The starting design is a 63-residue helical minibinder set against a pyridoxamine 5'-phosphate oxidase family protein from Planctomycetota.

Target: MTKEEILEFVTKNPVFSLATSDGNQPHVRMIMIYRADENGIIFTTGRDKDVNKQLSANPAVELCFYNADEGCQVRIEGTVEMLDDLELKMRIVEQFTFLKPWVESEGYEILIPFCLKNGKAIVWTMETNLQPKQYIQL

Starting design: NWSSESEIIKQMLIQVVEEAEENGFSREKLKKELREVMIFMMDDDDGYLDDEIRRLFRRIIRQ

A model of the two together, with the target as the first chain:
Amino acid sequence: MTKEEILEFVTKNPVFSLATSDGNQPHVRMIMIYRADENGIIFTTGRDKDVNKQLSANPAVELCFYNADEGCQVRIEGTVEMLDDLELKMRIVEQFTFLKPWVESEGYEILIPFCLKNGKAIVWTMETNLQPKQYIQL
Amino acid sequence: NWSSESEIIKQMLIQVVEEAEENGFSREKLKKELREVMIFMMDDDDGYLDDEIRRLFRRIIRQ
Repeated sequence: MTKEEILEFVTKNPVFSLATSDGNQPHVRMIMIYRADENGIIFTTGRDKDVNKQLSANPAVELCFYNADEGCQVRIEGTVEMLDDLELKMRIVEQFTFLKPWVESEGYEILIPFCLKNGKAIVWTMETNLQPKQYIQL
Repeated sequence: NWSSESEIIKQMLIQVVEEAEENGFSREKLKKELREVMIFMMDDDDGYLDDEIRRLFRRIIRQ
């Protein structure tokens, strides 16, 4: 798969597993992306969530996207950067309108977006299952 | 912040239901929106989700 095809795949399959660290202890949970394009993969969490604490202490991550119907898994590793951008937070709430009550209660500071840039991707399919891993630079 | 977080989650669910009623969501769109709320909540470290909300999500996901 090309870089463009990977970005299209994760956009169509926006729910992914995010792996983080707390010291030597790995943690994982499901997250939804806000946007994926040539400028990076953006998702948000909450200020008081463990994900924010873990990423603030160690920005190294892996993202895992899977589509069962296509038989395709994409894993993307790299480091994330915390974003401090009010206009971005406003656009996130416009896309995920269920976040409105939270922001109305706590202010936009409750949202903590992160961006993964220059991630390194590996694609798995049944056709490539026994082939050597080939990393794709995003 | 257990009671505060639980109330915010309830308000998010109410927001989805109100939008569904106002805009005439299909069953599939309603399920998608409710699933997104659930996914947003999955990093809930305090473990104080209302049992009623948990049962509701289990029923939606299993359908």

The binder's first helix lays Ile8, Gln11, Met12 and Gln15 across the target's Phe98, Pro101 and Trp102. From its second helix, Phe40 joins this hydrophobic patch, while Ile39 rests on neighboring target strands. An acidic binder stretch follows, near target Lys49 and Asp50.

All structures and outcomes here are computed, not measured. Each step edits the template, meaning the best design so far.

## Step 1: E33D/F40R

Does E33D/F40R leave binding unchanged?

Prediction: No, modelled binding goes down. Binder Glu33 only grazed target Phe98, whereas Phe40 nestled against target Phe98, Leu99 and Trp102. The variant cannot be placed reliably, plausibly because arginine brings charge into a greasy site.

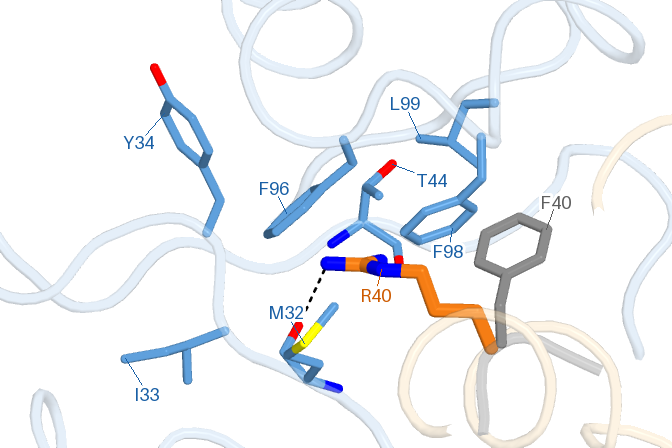
F40R near target Phe98 and Leu99, with the old side chain gray, the new one orange and target residues blue. Here and below, any dashes link polar atoms that lie close in one sampled model; the text counts only contacts that most of the models share.

## Step 2: E19D/E36K

True or false: E19D/E36K would outperform the template in binding the target.

Prediction: True, it is expected to outperform it, and both edits are kept. The binder's shorter Asp19 preserves the hydrogen bond to target Thr97. Binder Lys36 still lies along target Met32 and Phe98 and adds Phe96, though binder Ile39 loses target Ile31. Lysine's long hydrocarbon stem may suit this surface, but neither edit is tested alone.

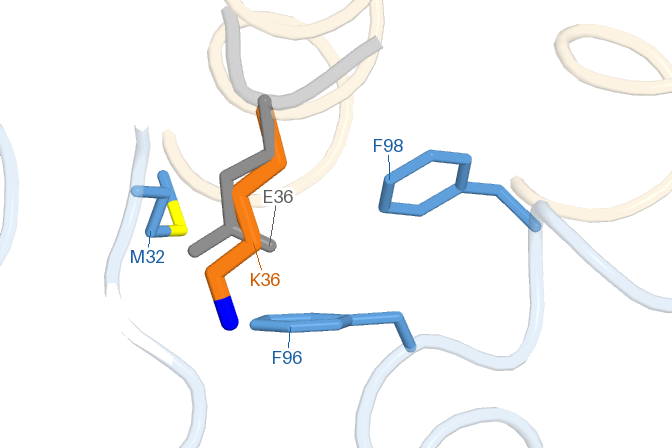
E36K with target Met32, Phe96 and Phe98.

## Step 3: D19E/I39P

How does D19E/I39P fare compared with the template?

Prediction: It fares far worse. Binder Asp19 bonded to target Thr97, and Ile39 covered target Val15 and Met30; now no dependable pose emerges. Glutamate made the same bond originally, so suspicion falls on proline, a helix breaker.

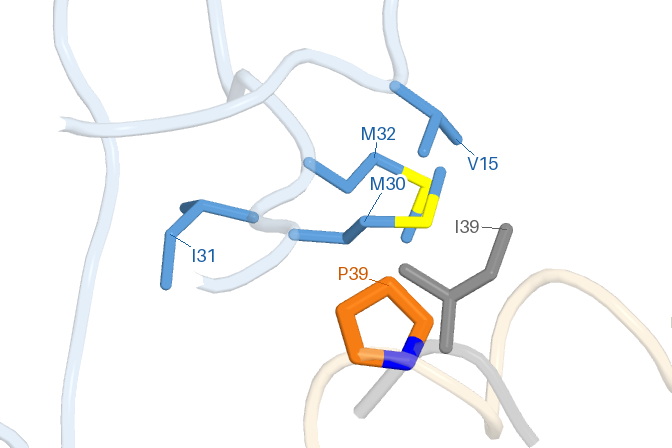
I39P with target Val15, Met30, Ile31 and Met32.

## Step 4: Q11E/M12Q

Is it correct to say that Q11E/M12Q outperforms the template?

Prediction: Incorrect; it is predicted to underperform. Binder Glu11 keeps the contact with target Pro101, but Gln12 holds only target Phe98, losing Trp102. A polar amide probably suits these aromatic rings less well than methionine.

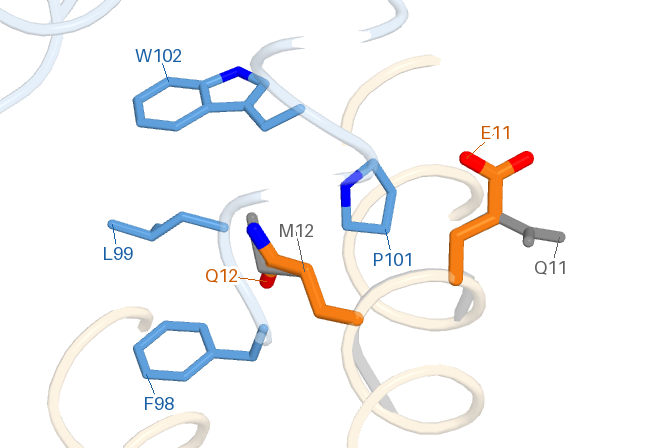
Q11E/M12Q with target Phe98, Pro101 and Trp102.

## Step 5: Q11F/M12R/F40D

If Q11F/M12R/F40D were made, would it lose grip on the target?

Prediction: Yes, its computed grip would loosen sharply. The replaced residues together covered target Phe98, Leu99, Pro101 and Trp102. The variant has no trustworthy placement, likely because burying two charges there is costly.

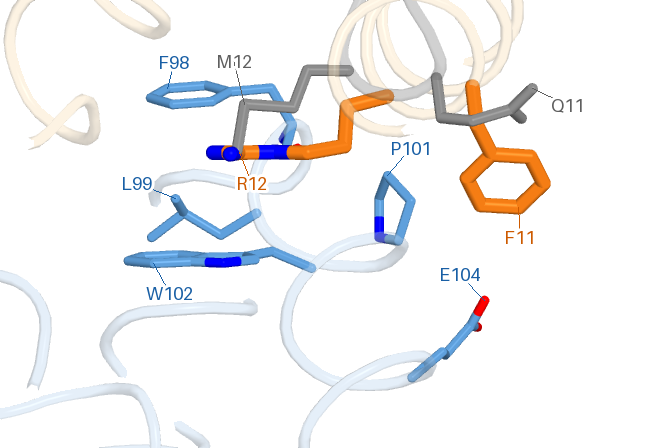
Q11F/M12R laid onto the earlier design's pose, with target Phe98, Pro101 and Trp102.

## Step 6: F40M/D45N

Does F40M/D45N leave binding unchanged?

Prediction: Yes, predicted binding is about the same, so the template stays. Binder Met40 keeps target Phe98 and Leu99 and trades Trp102 for Met32. Binder Asn45 gives up target Lys49 but escapes the like charge of Asp50. Binder Met41 picks up target Trp102 and Lys49, perhaps compensating.

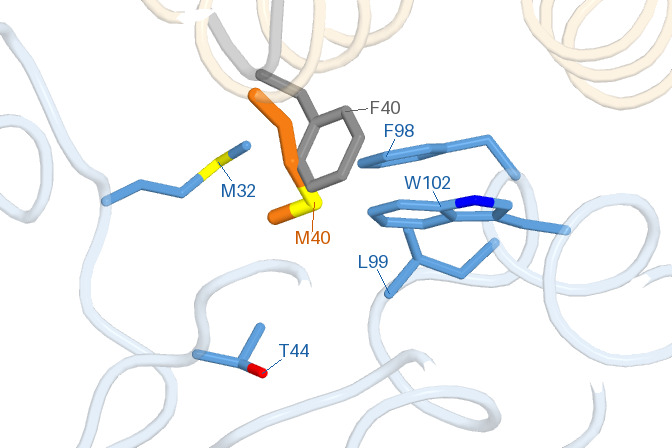
F40M with target Met32, Phe98, Leu99 and Trp102.

## Step 7: D19T/D44A

True or false: D19T/D44A would outperform the template.

Prediction: False, it is expected to underperform. Binder Asp19 hydrogen-bonded to target Thr97, while binder Asp44 formed a salt bridge with target Arg29 and a hydrogen bond to the Val51 backbone. Alanine's side chain can do neither, a possible cause, though the new pose is uncertain.

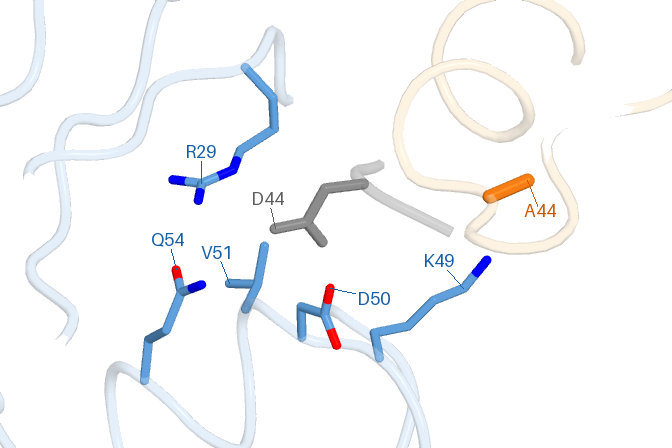
D44A laid onto the earlier design's pose, with target Arg29, Asp50 and Val51.

## Step 8: W2L/M12W/D43S

How does W2L/M12W/D43S fare against the template?

Prediction: It fares worse. Binder Ser43 loses aspartate's contacts with target Thr45 and Lys49. Binder Trp12 leaves target Trp102 for Thr97 and Pro101, and its neighbors Gln11 and Gln15 lose contacts, suggesting crowding despite gains elsewhere. Binder position 2 remains unengaged.

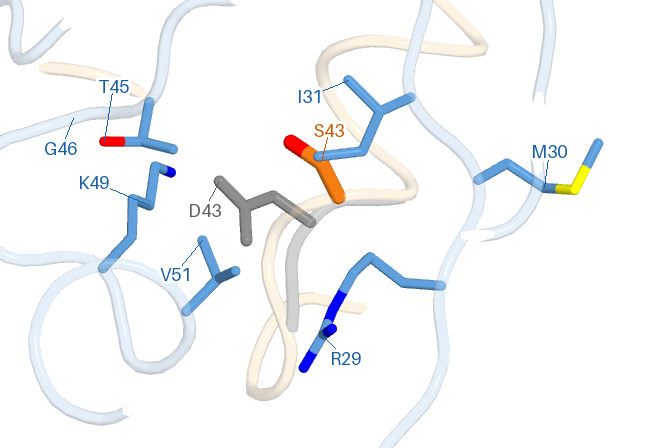
D43S with target Arg29, Thr45 and Lys49.

## Step 9: M12F/F40Y

Is it correct to say that M12F/F40Y outperforms the template?

Prediction: Incorrect; it falls far behind. Both original binder residues touched target Phe98 and Trp102, and the variant finds no convincing pose. A rigid ring replacing methionine, or tyrosine's extra hydroxyl, may fit poorly.

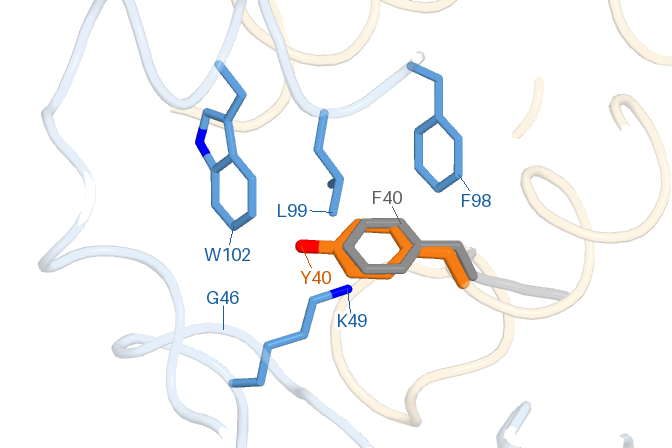
F40Y with target Lys49, Phe98, Leu99 and Trp102.

## Step 10: D46K/Q63L

If D46K/Q63L were made, would it lose grip?

Prediction: No, its modelled grip would tighten, and it becomes the template. Neither binder position touches the target steadily before or after, so contacts do not explain the gain.

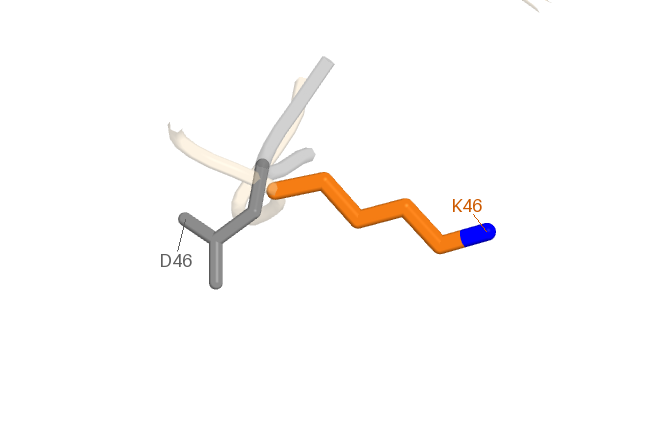
D46K, with no target residue close enough to draw.

## Step 11: I39Y/F40Y

Does I39Y/F40Y leave binding unchanged?

Prediction: No, computed binding goes down. Binder Tyr39 retains target Val15 but loses Met32. Binder Tyr40 keeps the hydrophobic contacts but loses the backbone hydrogen bond to target Lys49, which now pairs with binder Glu5. The larger side chains may shift the helix.

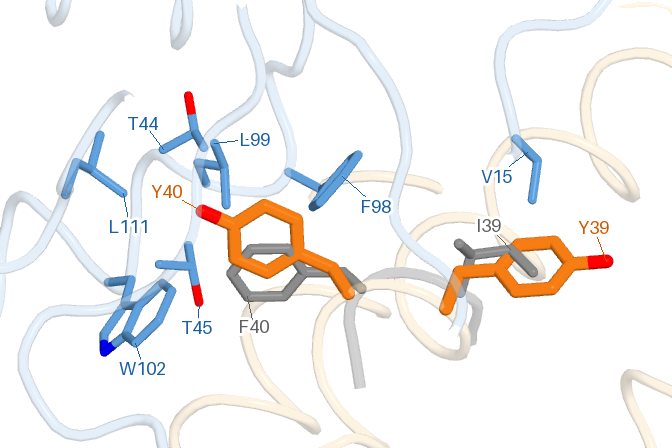
I39Y/F40Y with target Val15, Phe98, Leu99 and Trp102.

## Step 12: Q11K/I39L/M41V

True or false: Q11K/I39L/M41V would outperform the template.

Prediction: True, it is expected to do better, and all three edits carry forward. Binder Leu39 reaches target Met30 as well as Val15 and Met32, although binder Met42 lets go of Met30. Binder Lys11 stays on target Pro101, and binder Val41 brushes target Lys49. Leucine may fit the strands better, but its contribution is not isolated.

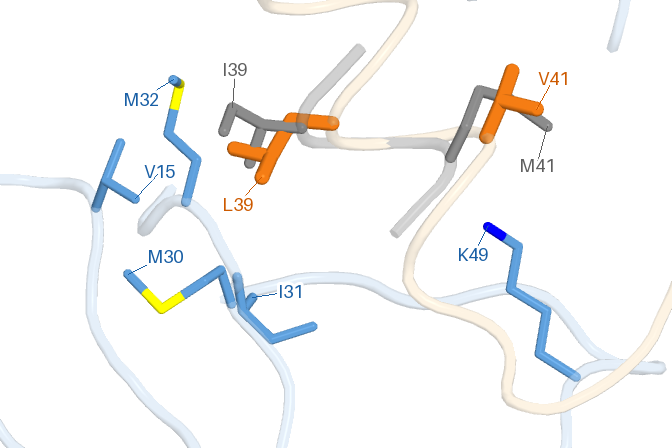
I39L/M41V with target Val15, Met30, Met32 and Lys49.

## Step 13: K36V/D45N

How does K36V/D45N fare compared with the template?

Prediction: It fares far worse. Binder Val36 still meets target Met32 and Phe98, but binder Leu39 loses Met32. Binder Asn45 forfeits contact with target Asp50 and a hydrogen bond to Gln54. Since D45N was tolerated in step 6, valine, a poor helix former, is suspect, though the surrounding sequence differs.

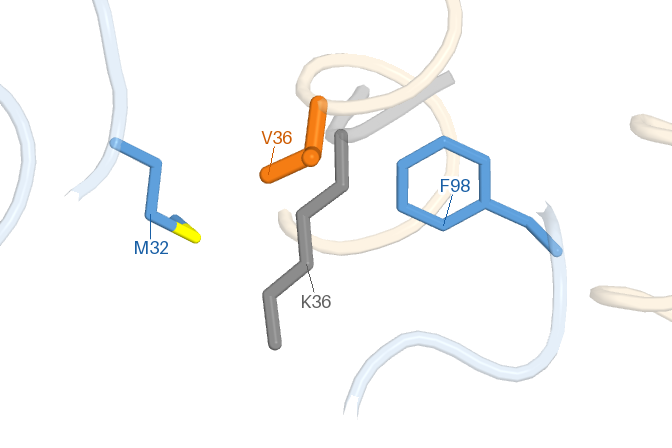
K36V with target Met32 and Phe98.

## Step 14: W2L/I8M

Is it correct to say that W2L/I8M outperforms the template?

Prediction: Correct; it outperforms the template and replaces it. Binder Met8 spans target Pro101 and Trp102, where isoleucine reached only Trp102. Binder position 2 still makes no lasting contact, so methionine's flexible reach is a plausible, unproven reason.

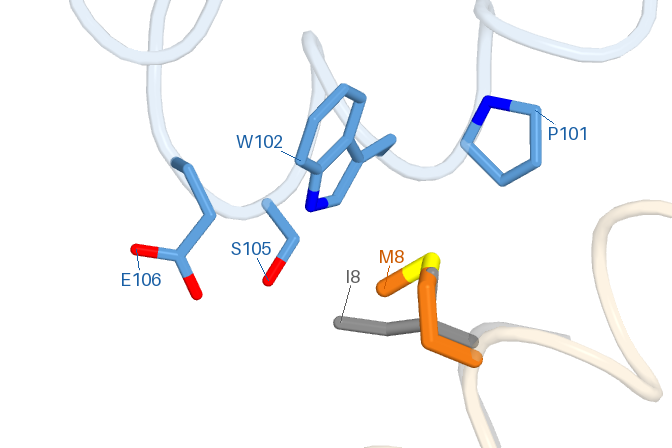
I8M with target Pro101 and Trp102.

## Step 15: M8W/D44Q

If M8W/D44Q were made, would it lose grip?

Prediction: Yes, its predicted grip would loosen greatly. Binder Trp8 keeps methionine's contacts and adds target Ser105. However, binder Gln44 loses the hydrogen bond to target Asp50's backbone and only skims Lys49, while binder Lys46 leaves Asp50. A loosened loop or tryptophan's bulk could be responsible.

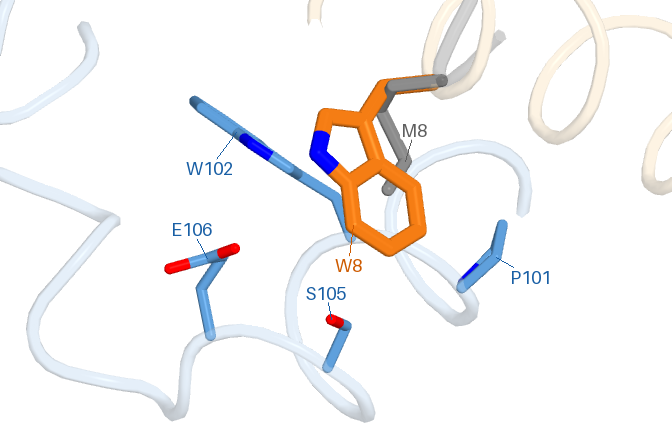
M8W with target Pro101, Trp102 and Ser105.

## Step 16: M8S/K11E/V16I

Does M8S/K11E/V16I leave binding unchanged?

Prediction: No, modelled binding drops steeply. Binder Met8 and Lys11 both rested on target Pro101, while binder Val16 hardly reached target Phe98. No reliable pose remains; small, polar serine may leave the hydrophobic patch's edge uncovered.

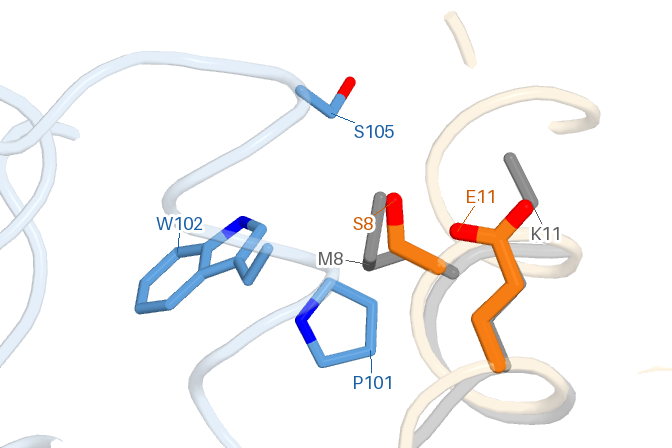
M8S/K11E with target Pro101, Trp102 and Ser105.

## Step 17: S4P/E18K/G47V/R54L

True or false: S4P/E18K/G47V/R54L would outperform the template.

Prediction: True, it is expected to outperform it, and all four edits are kept. None of these binder positions has a stable target contact in either design, leaving the improvement unexplained.

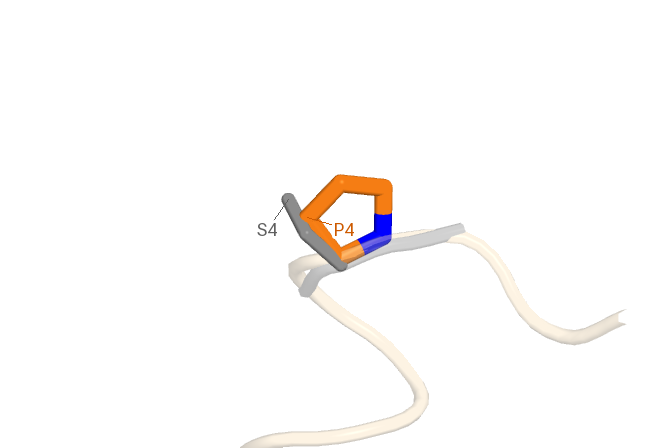
S4P, with no target residue near enough to show.

## What the target wants

The best design comes from step 17. Its predicted binding is far better than at the start, and its interface is confidently modelled.

Final design: NLSPESEMIKKMLIQVVKDAEENGFSREKLKKELRKVMLFVMDDDKVYLDDEILRLFRRIIRL

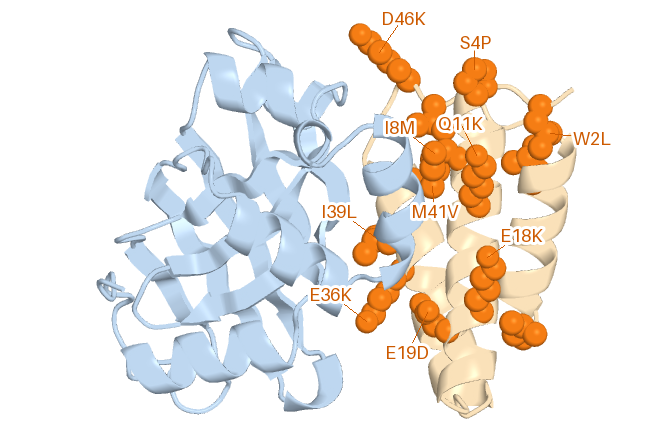
The final complex, with the target pale blue, the binder pale orange and side chains that differ from the start as orange spheres.

The predictions favor hydrophobic cover for target Phe98, Leu99, Pro101 and Trp102: flexible methionines at binder positions 8 and 12, and phenylalanine at 40, where methionine also appears tolerable. Binder Leu39 covers the target strands, and the long side chains of binder Lys11 and Lys36 lie along the patch's edges.

They also favor polar anchors: binder Asp19 for target Thr97, and binder Asp43 to Asp45 around target Lys49 and Asp50. In the final model, binder Asp43 forms a salt bridge with Lys49, and binder Lys46 with Asp50.

Because edits always came in groups, the cautions are inferences. In the binder, the predictions discourage charge or tyrosine at 40, polar or aromatic residues at 12, serine or tryptophan at 8, glutamate at 11, valine at 36, proline or tyrosine at 39, and removing Asp43 or Asp44.